# Fitting a minibinder to the ribonuclease P protein

How does a small protein grip a surface where exposed hydrophobic side chains lie among arginines and lysines? The nonpolar groups need a close-fitting cover, while the charges beside them need either a partner or continued access to water. That was the problem posed by this site on the ribonuclease P protein component from Comamonadaceae.

The target sequence was: MQARRLKTREQFQVVLACPPFARTEHFVMHRMVLEASGTQAVSQAPFASEGPWIGAMVPKRWARRAVTRNLIKRQIYSLAEQHAPALPAHAYLVRLRSTFDRLQFTSPASDVLRDAVRGEIEQLFSKVLRPAKGAA

The starting minibinder, 77 residues long, was: QEYSEEAFENALPKYMERRIMAFMRANGLLGGADDDDDDEGGMAFFDSPEYWALYDFYTSPAFRAYFRRNILPRLLQ

Co-folded model of the target and the binder:
């Protein structure tokens, strides 16, 4: 089953309002825990059906060129789909939180940038998929 | 009445979400078009110093203790 995408402004806002779950140098992952069980996972507004729900947010402030924003979004969604079978049925949002250094990443889109973005997004998903340290 | 650690850990993030959303509503940061990740409106708020200040407050040890003692019991009545 493929992950559902965040669709509405309200869905994005409520997940963003939840505390960050994981971070990398350029990205933050937010997670909204959906408490409903099984196929009847409703009444956690604004999510009417079970997860996982996946969103990507790439603000123009941190990536001015559309080609850069599209490259980043593509990596987020591609890796989310790859991991979806193993993701707990919650709502997740990955967002860019800083600019990639123009001295290191001189092109607005390149294989070097794509690989760096992908590596960081993999780190975020590894923290979700590895229940390593007990919360506390 | 004291509540389990599970009840606390489930309730605090929901309370924070509600308070952040209430702040956004009071300041006209909700609503608008379903435009992409535009820097305008409420979505830009989450990159602002104001957001991070609210986040720091609601995740602070002092607030967690206050929440457990004074707010959680009323939420779970």
């Amino acid at each position: 089953m493929q992950a559902r995408r965040l669709k509405t402004r309200e869905q994005f806002q409520v997940v963003l309002a939840c505390p960050p779950f994981a971070r990398t140098e350029h990205f933050v992952m937010h997670r909204m825990v959906l408490e409903a069980s099984g196929t009847q996972a409703v009444s956690q507004a604004p999510f009417a059906s079970e997860g996982p729900w996946i969103g990507a947010m790439v603000p123009k402030r941190w990536a001015r060129r559309a080609v850069t924003r599209n490259l980043i979004k593509r990596q987020i969604y591609s890796l989310a789909e790859q991991h979806a079978p193993a993701l707990p049925a919650h709502a997740y949002l990955v967002r860019l939180r800083s600019t990639f250094d123009r001295l290191q990443f001189t092109s607005p889109a390149s294989d070097v940038l794509r690989d760096a973005v992908r590596g960081e997004i993999e780190q975020l998903f590894s923290k979700v998929l590895r229940p390593a340290k007990g919360a506390a | 009445q004291e509540y389990s650690e599970e009840a606390f850990e489930n309730a605090l993030p929901k309370y924070m979400e509600r308070r952040i959303m209430a702040f956004m509503r009071a300041n006209g940061l909700l609503g608008g078009a379903d435009d992409d990740d535009d820097d305008e409106g409420g979505m830009a708020f989450f990159d602002s110093p104001e957001y991070w200040a609210l986040y720091d407050f609601y995740t602070s040890p002092a607030f967690r203790a206050y929440f457990r003692r004074n707010i959680l019991p009323r939420l779970l009545q």

The binder met the target with three helices and a long, acidic loop between the first two. Each variant was built from, and compared with, the best design up to that point, which we will call the reference. All structures and binding changes came from a computer model evaluating predicted interfaces, and none was measured.

## The helices and the acidic stretch between them

Lys14Arg, in the binder's first helix, scored about level with the starting design. The lysine had only grazed the target's Glu35 and Gln44, whereas arginine formed a salt bridge with that glutamate. An exposed ion pair may barely repay the cost of displacing water, and the substitution was not kept.

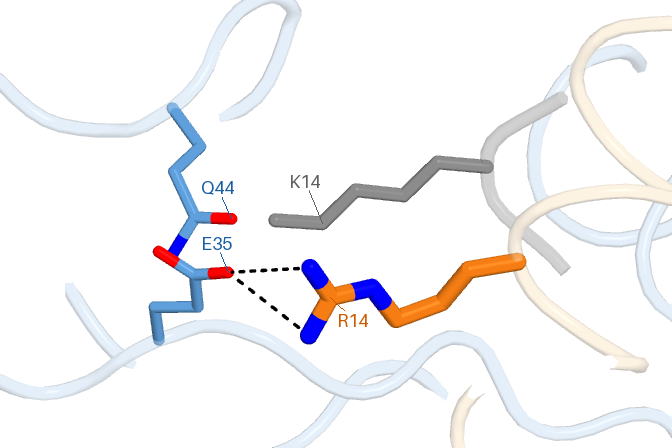
Lys14Arg beside target Glu35 and Gln44, with the old side chain gray, the new one orange and target residues blue. Here and below, any dashes link polar atoms that lie close in one sampled model; the discussion ignores those that don't recur across predictions.

Met43Phe, in the second helix, left predicted binding essentially unchanged. The ring preserved methionine's contacts with target Phe12, Leu16 and Met57 and extended to Arg9 and Gln13, while binder Glu17 lost touch with target Val14. Broader coverage brought no net advantage, so methionine stayed.

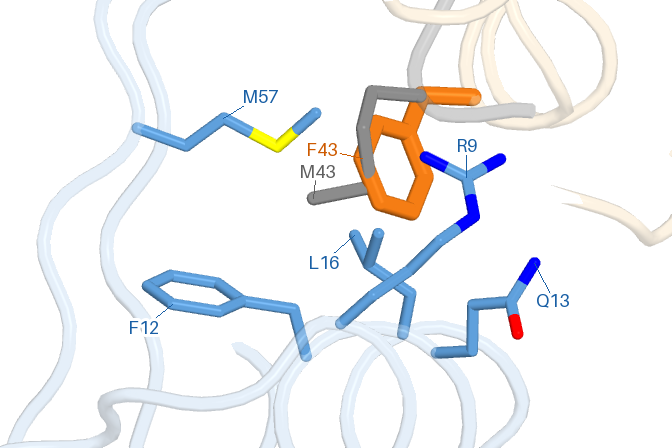
Met43Phe among target Arg9, Phe12, Gln13, Leu16 and Met57.

Asp37Glu, in the loop, made no appreciable difference to the prediction. Aspartate had brushed target Lys60, and the longer glutamate found no lasting partner. Neither acid seemed to contribute much in this setting, and the starting design remained the reference.

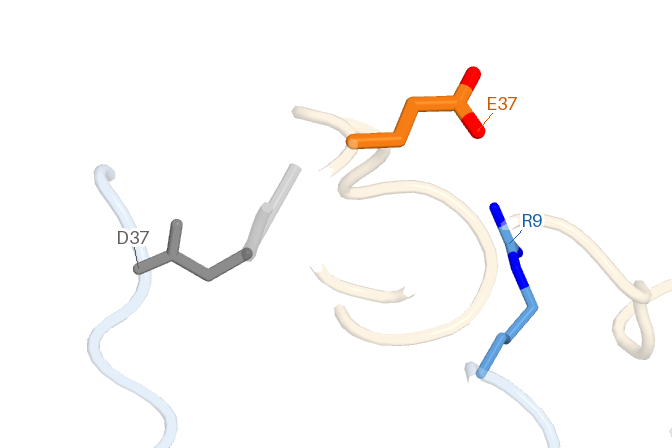
Asp37Glu near target Arg9, with the old binder superimposed on the new pose.

Glu17Gln + Asp35Glu + Asp36Glu produced a large predicted gain and became the reference. In the first helix, Glu17 had rested against target Val14, Ala17 and Cys18. Glutamine stayed against Ala17 and Cys18, reached target Met32 and hydrogen-bonded to the Val14 backbone. In the loop, where neither aspartate had a steady partner, Glu35 just reached target Lys7 and Glu36 remained free. The backbone of binder Gly31 also gained a hydrogen bond to target Gln13, while binder Asp47 stopped packing against target Trp62.

An amide can donate a hydrogen bond to a backbone carbonyl and is easier to bury than a carboxylate. That made Gln17 a plausible contributor, but the three substitutions arrived together and shared the credit.

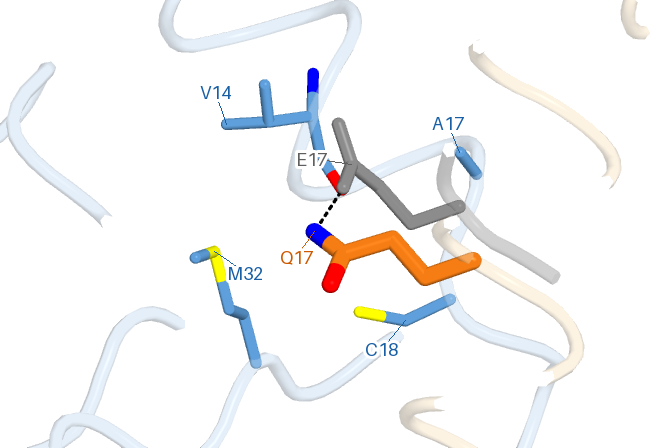
Glu17Gln against target Val14, Ala17, Cys18 and Met32.

Phe46Tyr, in the second helix, scored far below the reference. Phenylalanine had covered target Leu16 and Ala17, with its backbone hydrogen-bonded to target Arg95. With tyrosine, the binder adopted a different pose, and the ring lay against target Gln13, Leu16 and Met57. The original nonpolar seat may have had no room or partner for a hydroxyl.

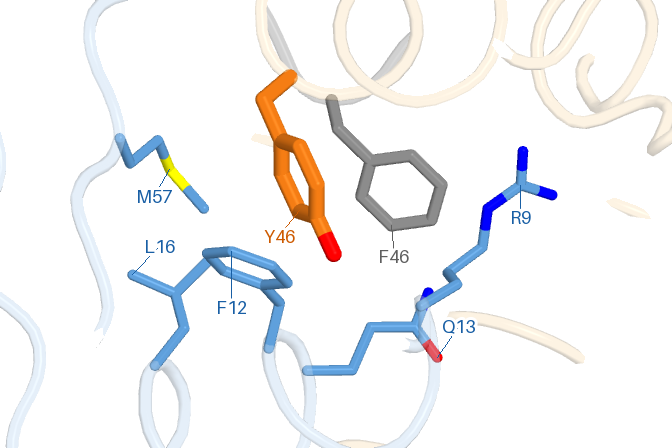
Phe46Tyr with target Arg9, Phe12, Gln13, Leu16 and Met57, the old binder overlaid on the new pose.

## The loop and the target helix around Arg9 and Ala17

Asp34Tyr, in the loop, was predicted to bind better and was carried forward. Aspartate had leaned on target Thr8, whereas tyrosine lay against target Arg9 and Phe12, both suitable neighbors for an aromatic ring. The backbone of binder Ala33 now hydrogen-bonded to target Arg9, and binder Glu36 paired backbone to backbone with target Val58 and touched Lys73. Although binder Gly31 gave up its bond to target Gln13, the gain may have reflected better seating of the loop as a whole.

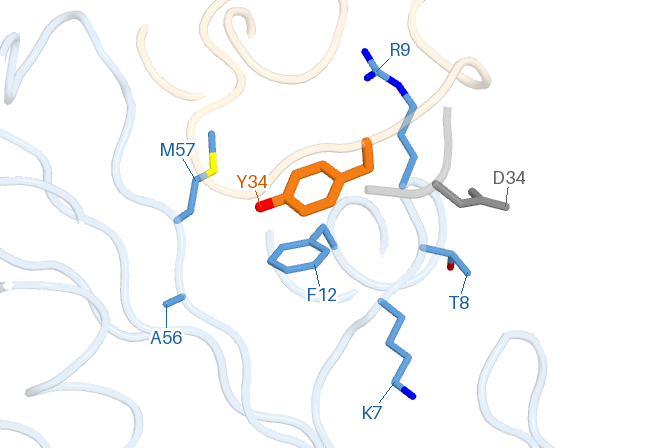
Asp34Tyr near target Thr8, Arg9, Phe12 and Met57, with the old binder overlaid on the new pose.

Gln17Glu + Ile20Val + Asp37Ser brought a large predicted loss. In the first helix, glutamate forfeited the hydrogen bond to the target's Val14 backbone, while valine still met target Ala17 as isoleucine had. In the loop, Asp37 had by now settled against target Lys60 and formed a salt bridge with Arg69, and serine kept neither. Binder Glu36 also lost its pairing with target Val58. New contacts elsewhere apparently could not compensate, though no single substitution could be blamed.

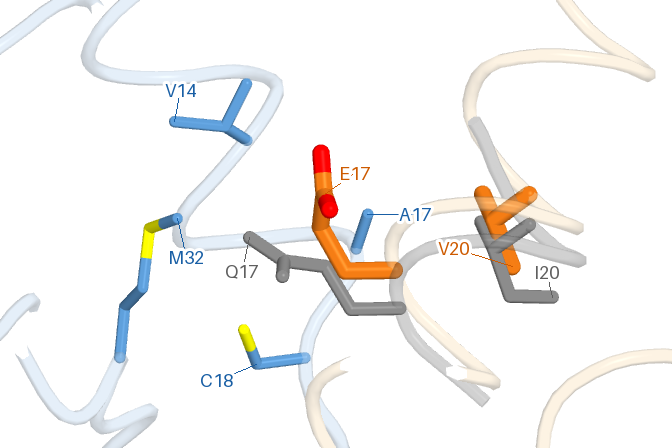
Gln17Glu + Ile20Val beside target Val14, Ala17, Cys18 and Met32.

Ile20Glu + Tyr34Leu + Asp38Leu was predicted to bind far worse. Glu20 kept the contact with target Ala17 but put a charge beside its methyl group. Leu34 retained target Arg9 and lost Phe12, while Leu38 traded aspartate's salt bridge with target Arg9 for packing against Arg9, Phe12 and Met57. Binder Glu36 let go of target Val58 and Lys73. The extra hydrophobic contact seemed a poor exchange, but the individual effects could not be separated.

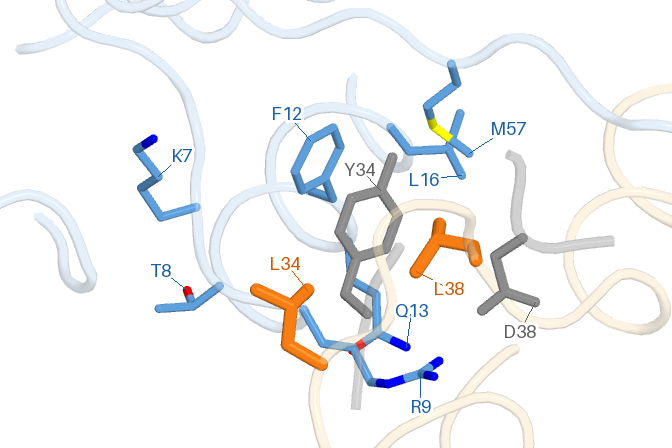
Tyr34Leu + Asp38Leu amid target residues including Arg9, Phe12 and Met57.

## Around the target's prolines and arginines

Asp39Val, late in the loop, scored below the reference. Aspartate had nestled against target Pro59 and Arg61, hydrogen-bonding to the arginine's backbone and pairing with its charge. Valine touched target Met57 and Pro59 but could supply neither polar interaction, which probably accounted for part of the loss. The backbone bonds from binder Gly31 and Ala33 to target Arg9 also disappeared.

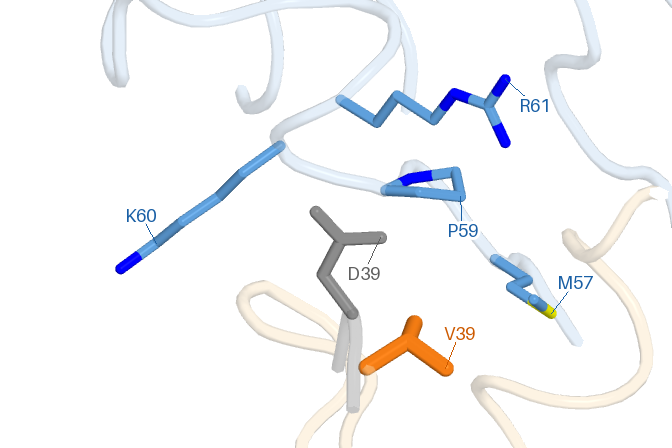
Asp39Val next to target Met57, Pro59, Lys60 and Arg61.

Tyr55Arg, in the third helix, gave a predicted loss. Tyrosine had lain across target Pro19 and Pro20, as aromatic rings often do with prolines. Arginine kept only Pro20 and brought its positive charge close to target Arg23. Poorer packing and repulsion were both likely costs.

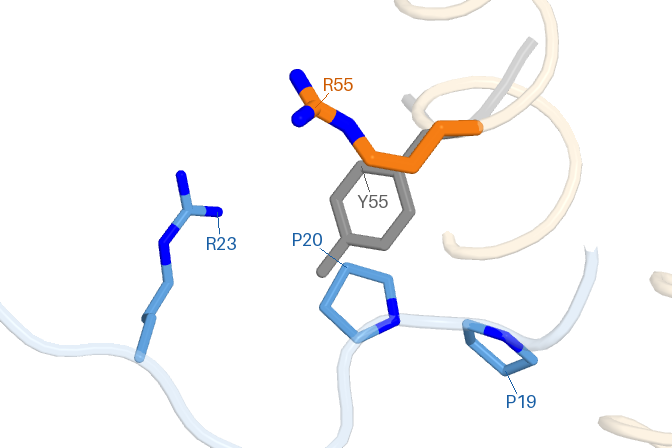
Tyr55Arg beside target Pro19, Pro20 and Arg23.

With Phe46Gln, the design fell far below the reference. Phenylalanine had joined the second helix to target Leu16, Ala17 and Arg95, but the glutamine variant could not be placed reliably, so no new contacts could be read. A flexible, polar side chain was presumably a poor cover for the nonpolar patch.

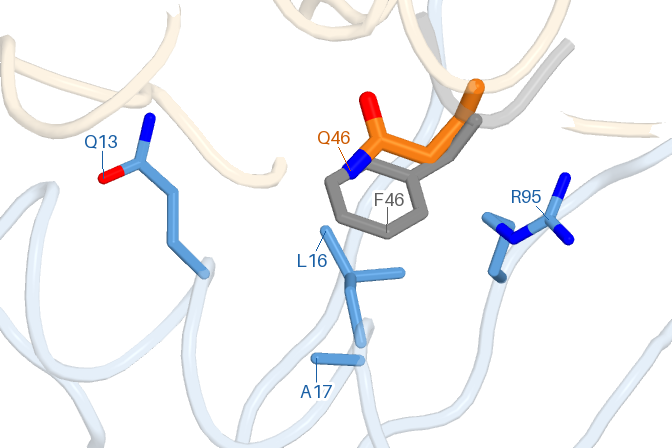
Phe46Gln laid onto the earlier design's pose, with target Gln13, Leu16, Ala17 and Arg95.

Asp39Glu was predicted to bind worse. Glutamate still lay against target Pro59 and Arg61 and hydrogen-bonded to the backbone at Lys60 and Arg61, but the salt bridge was gone. Binder Glu36 also lost contacts with target Val58, Lys73 and Tyr77. Together with the valine result, this suggested that both the length and the polarity of aspartate mattered.

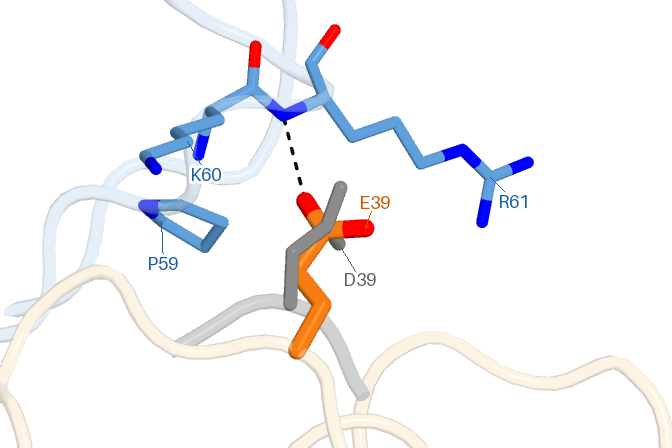
Asp39Glu alongside target Pro59, Lys60 and Arg61.

## The binder segment facing target Arg9

Leu30Asp, early in the loop, scored below the reference. Leucine had only skimmed target Gln13. The new residue bonded through its backbone to target Arg9, but binder Leu29 and Gly31 lost their backbone bonds to target Gln13 and Arg9, respectively. A salt bridge from binder Lys14 to target Glu35 went too, so the cost may have come from disturbing other residues.

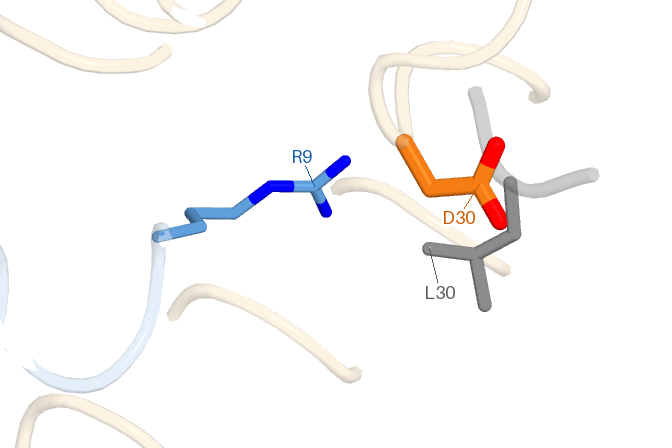
Leu30Asp near target Arg9, with the old binder superimposed on the new pose.

Ala33Asp, further along the loop, led to a predicted loss. Alanine's backbone hydrogen bond to target Arg9 gave way to a glancing contact with no salt bridge, and binder Asp47 lost its packing against target Trp62. The added acid apparently lacked the geometry to profit from the nearby arginine.

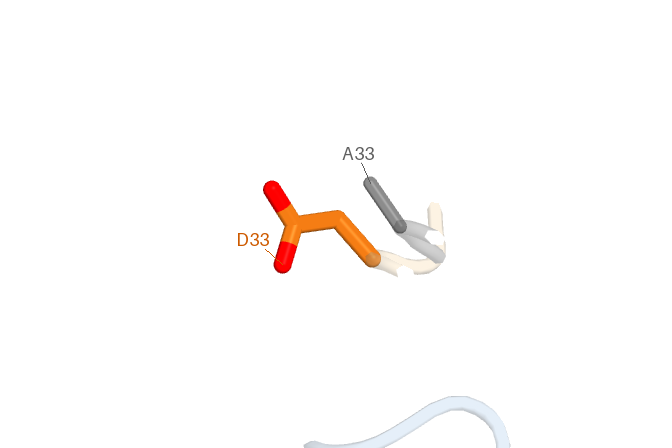
Ala33Asp, with no target residue close enough to be drawn.

Asp37Leu was predicted to bind worse than the reference. Aspartate had engaged target Lys60 and Arg69, forming a salt bridge with the latter, whereas leucine lay against target Thr8 and Arg9. Binder Tyr34 lost target Phe12, and binder Glu36 lost its backbone bond to target Val58. An acid here had probably come to help hold the loop in place, a job it lacked in the starting design.

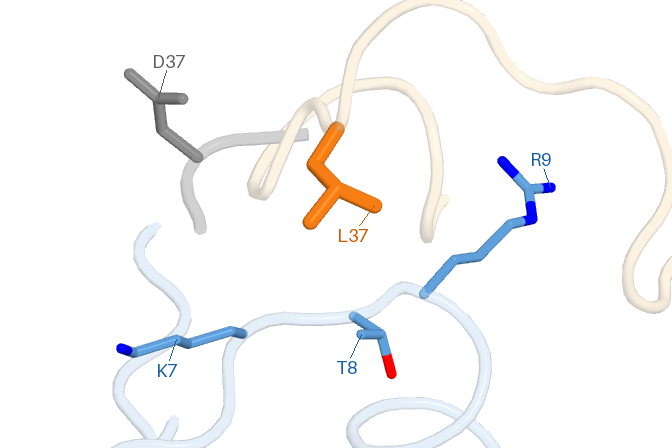
Asp37Leu with target Lys7, Thr8 and Arg9, the old binder overlaid on the new pose.

Gly41Glu, in the second helix, scored on a par with the reference and was not retained. Glycine had scarcely reached target Arg9, and glutamate made no persistent contact, consistent with a position at the margin of the interface.

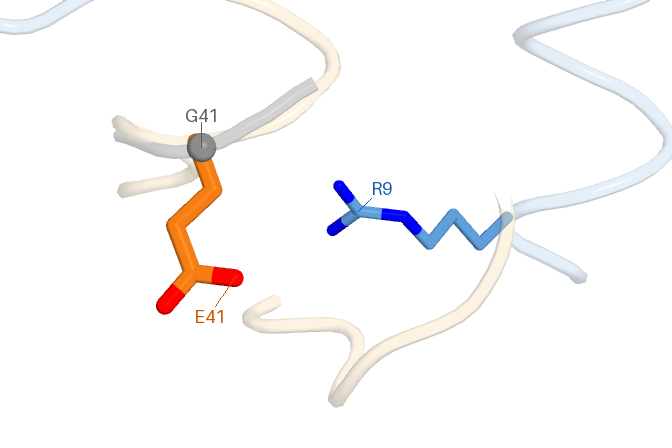
Gly41Glu shown with target Arg9.

Gly31Ala, in the loop, yielded a predicted gain and became the reference. Glycine's backbone had hydrogen-bonded to target Arg9, which alanine hardly touched, and binder Leu29 and Ala33 lost backbone bonds as well. In return, binder Leu30 packed against target Gln13 and hydrogen-bonded to it, and binder Asp47 gained a salt bridge with target Arg61. Alanine's own contacts did not explain the gain; its methyl group may have restricted the loop to a more suitable shape.

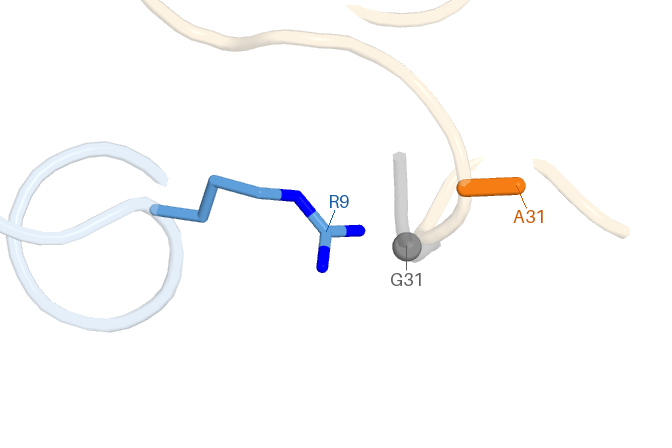
Gly31Ala near target Arg9, with the old binder laid onto the new pose.

## The second helix and the patch around target Leu16

Phe46Met caused a large predicted loss. Where phenylalanine had sat on target Leu16 and Ala17, methionine gave no dependable arrangement of the complex to inspect. Taken with the tyrosine and glutamine variants, this suggested that the site called for a flat, wholly nonpolar ring, and that hydrophobicity alone was insufficient.

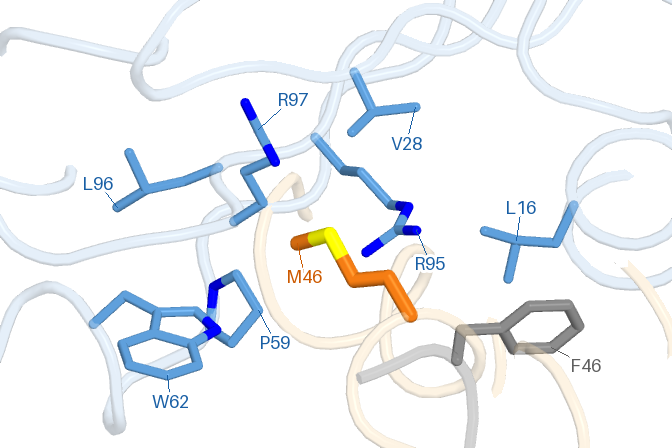
Phe46Met laid onto the earlier design's pose, with target residues including Leu16, Pro59, Trp62 and Arg95.

Leu30Ala + Asp39Glu + Met43Leu scored far below the reference. Ala30 kept a backbone bond to target Arg9 but lost hold of Gln13. Glu39 surrendered aspartate's contacts with target Arg61 and merely brushed Pro59 and Lys60. Leu43 touched target Phe12 and Met57, where methionine had spanned Leu16, Met57 and Arg95. Asp39Glu alone had been unfavorable in the previous reference, but its share of this loss was unknown.

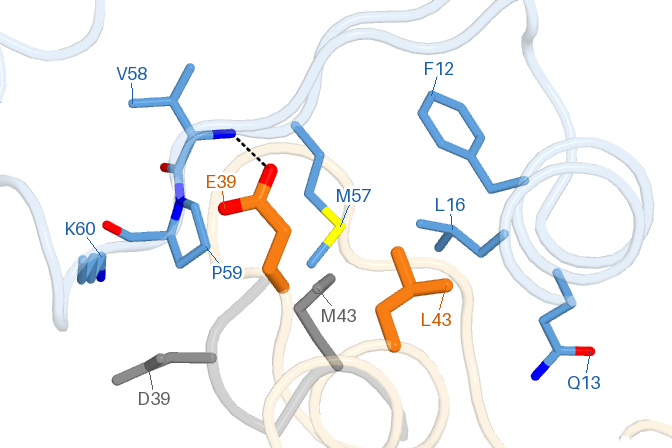
Asp39Glu + Met43Leu among target residues including Phe12, Leu16, Met57, Pro59 and Lys60.

## The whole interface

The best design carried Glu17Gln + Gly31Ala + Asp34Tyr + Asp35Glu + Asp36Glu. It was predicted to bind far better than the start, with a confidently modelled interface.

Its sequence was: QEYSEEAFENALPKYMQRRIMAFMRANGLLAGAYEEDDDEGGMAFFDSPEYWALYDFYTSPAFRAYFRRNILPRLLQ

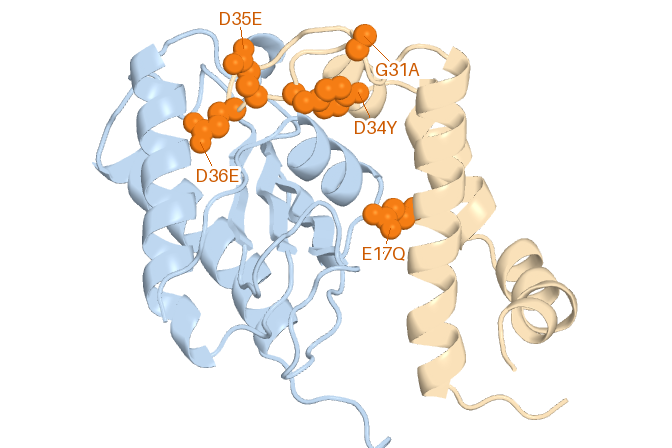
The final complex, with the target pale blue, the binder pale orange and side chains that differ from the start as orange spheres.

So what did this target want? The predictions favored a nonpolar core built around binder Phe46, over target Leu16 and Ala17. Beside it, binder position 43 accepted methionine or phenylalanine. In the first helix, Ile20 and Met21 covered target Ala17, and a neutral Gln17 bonded to the target backbone, although none of these was tested alone. The binder's aromatic Trp52 and Tyr55 covered the target's Pro19 and Pro20 region.

Around that core, the predictions favored a loop with leucine at 30, alanine at 31 and 33, and tyrosine at 34, followed by precisely placed acids. Binder Glu36 met target Lys73 and Tyr77, binder Asp37 paired with target Arg69 and Lys73, and the short Asp39 held the target's Arg61 backbone. From the second helix, Asp47 bridged target Arg61 and Arg95.

The predictions argued against replacing binder Phe46, placing a positive charge beside target Arg23, or exchanging engaged acids for hydrophobic side chains. They also gave no reward for simply adding negative charge, as at binder positions 30, 33 and 41. Even on this basic surface, an acid appeared useful only where its reach and direction matched a partner.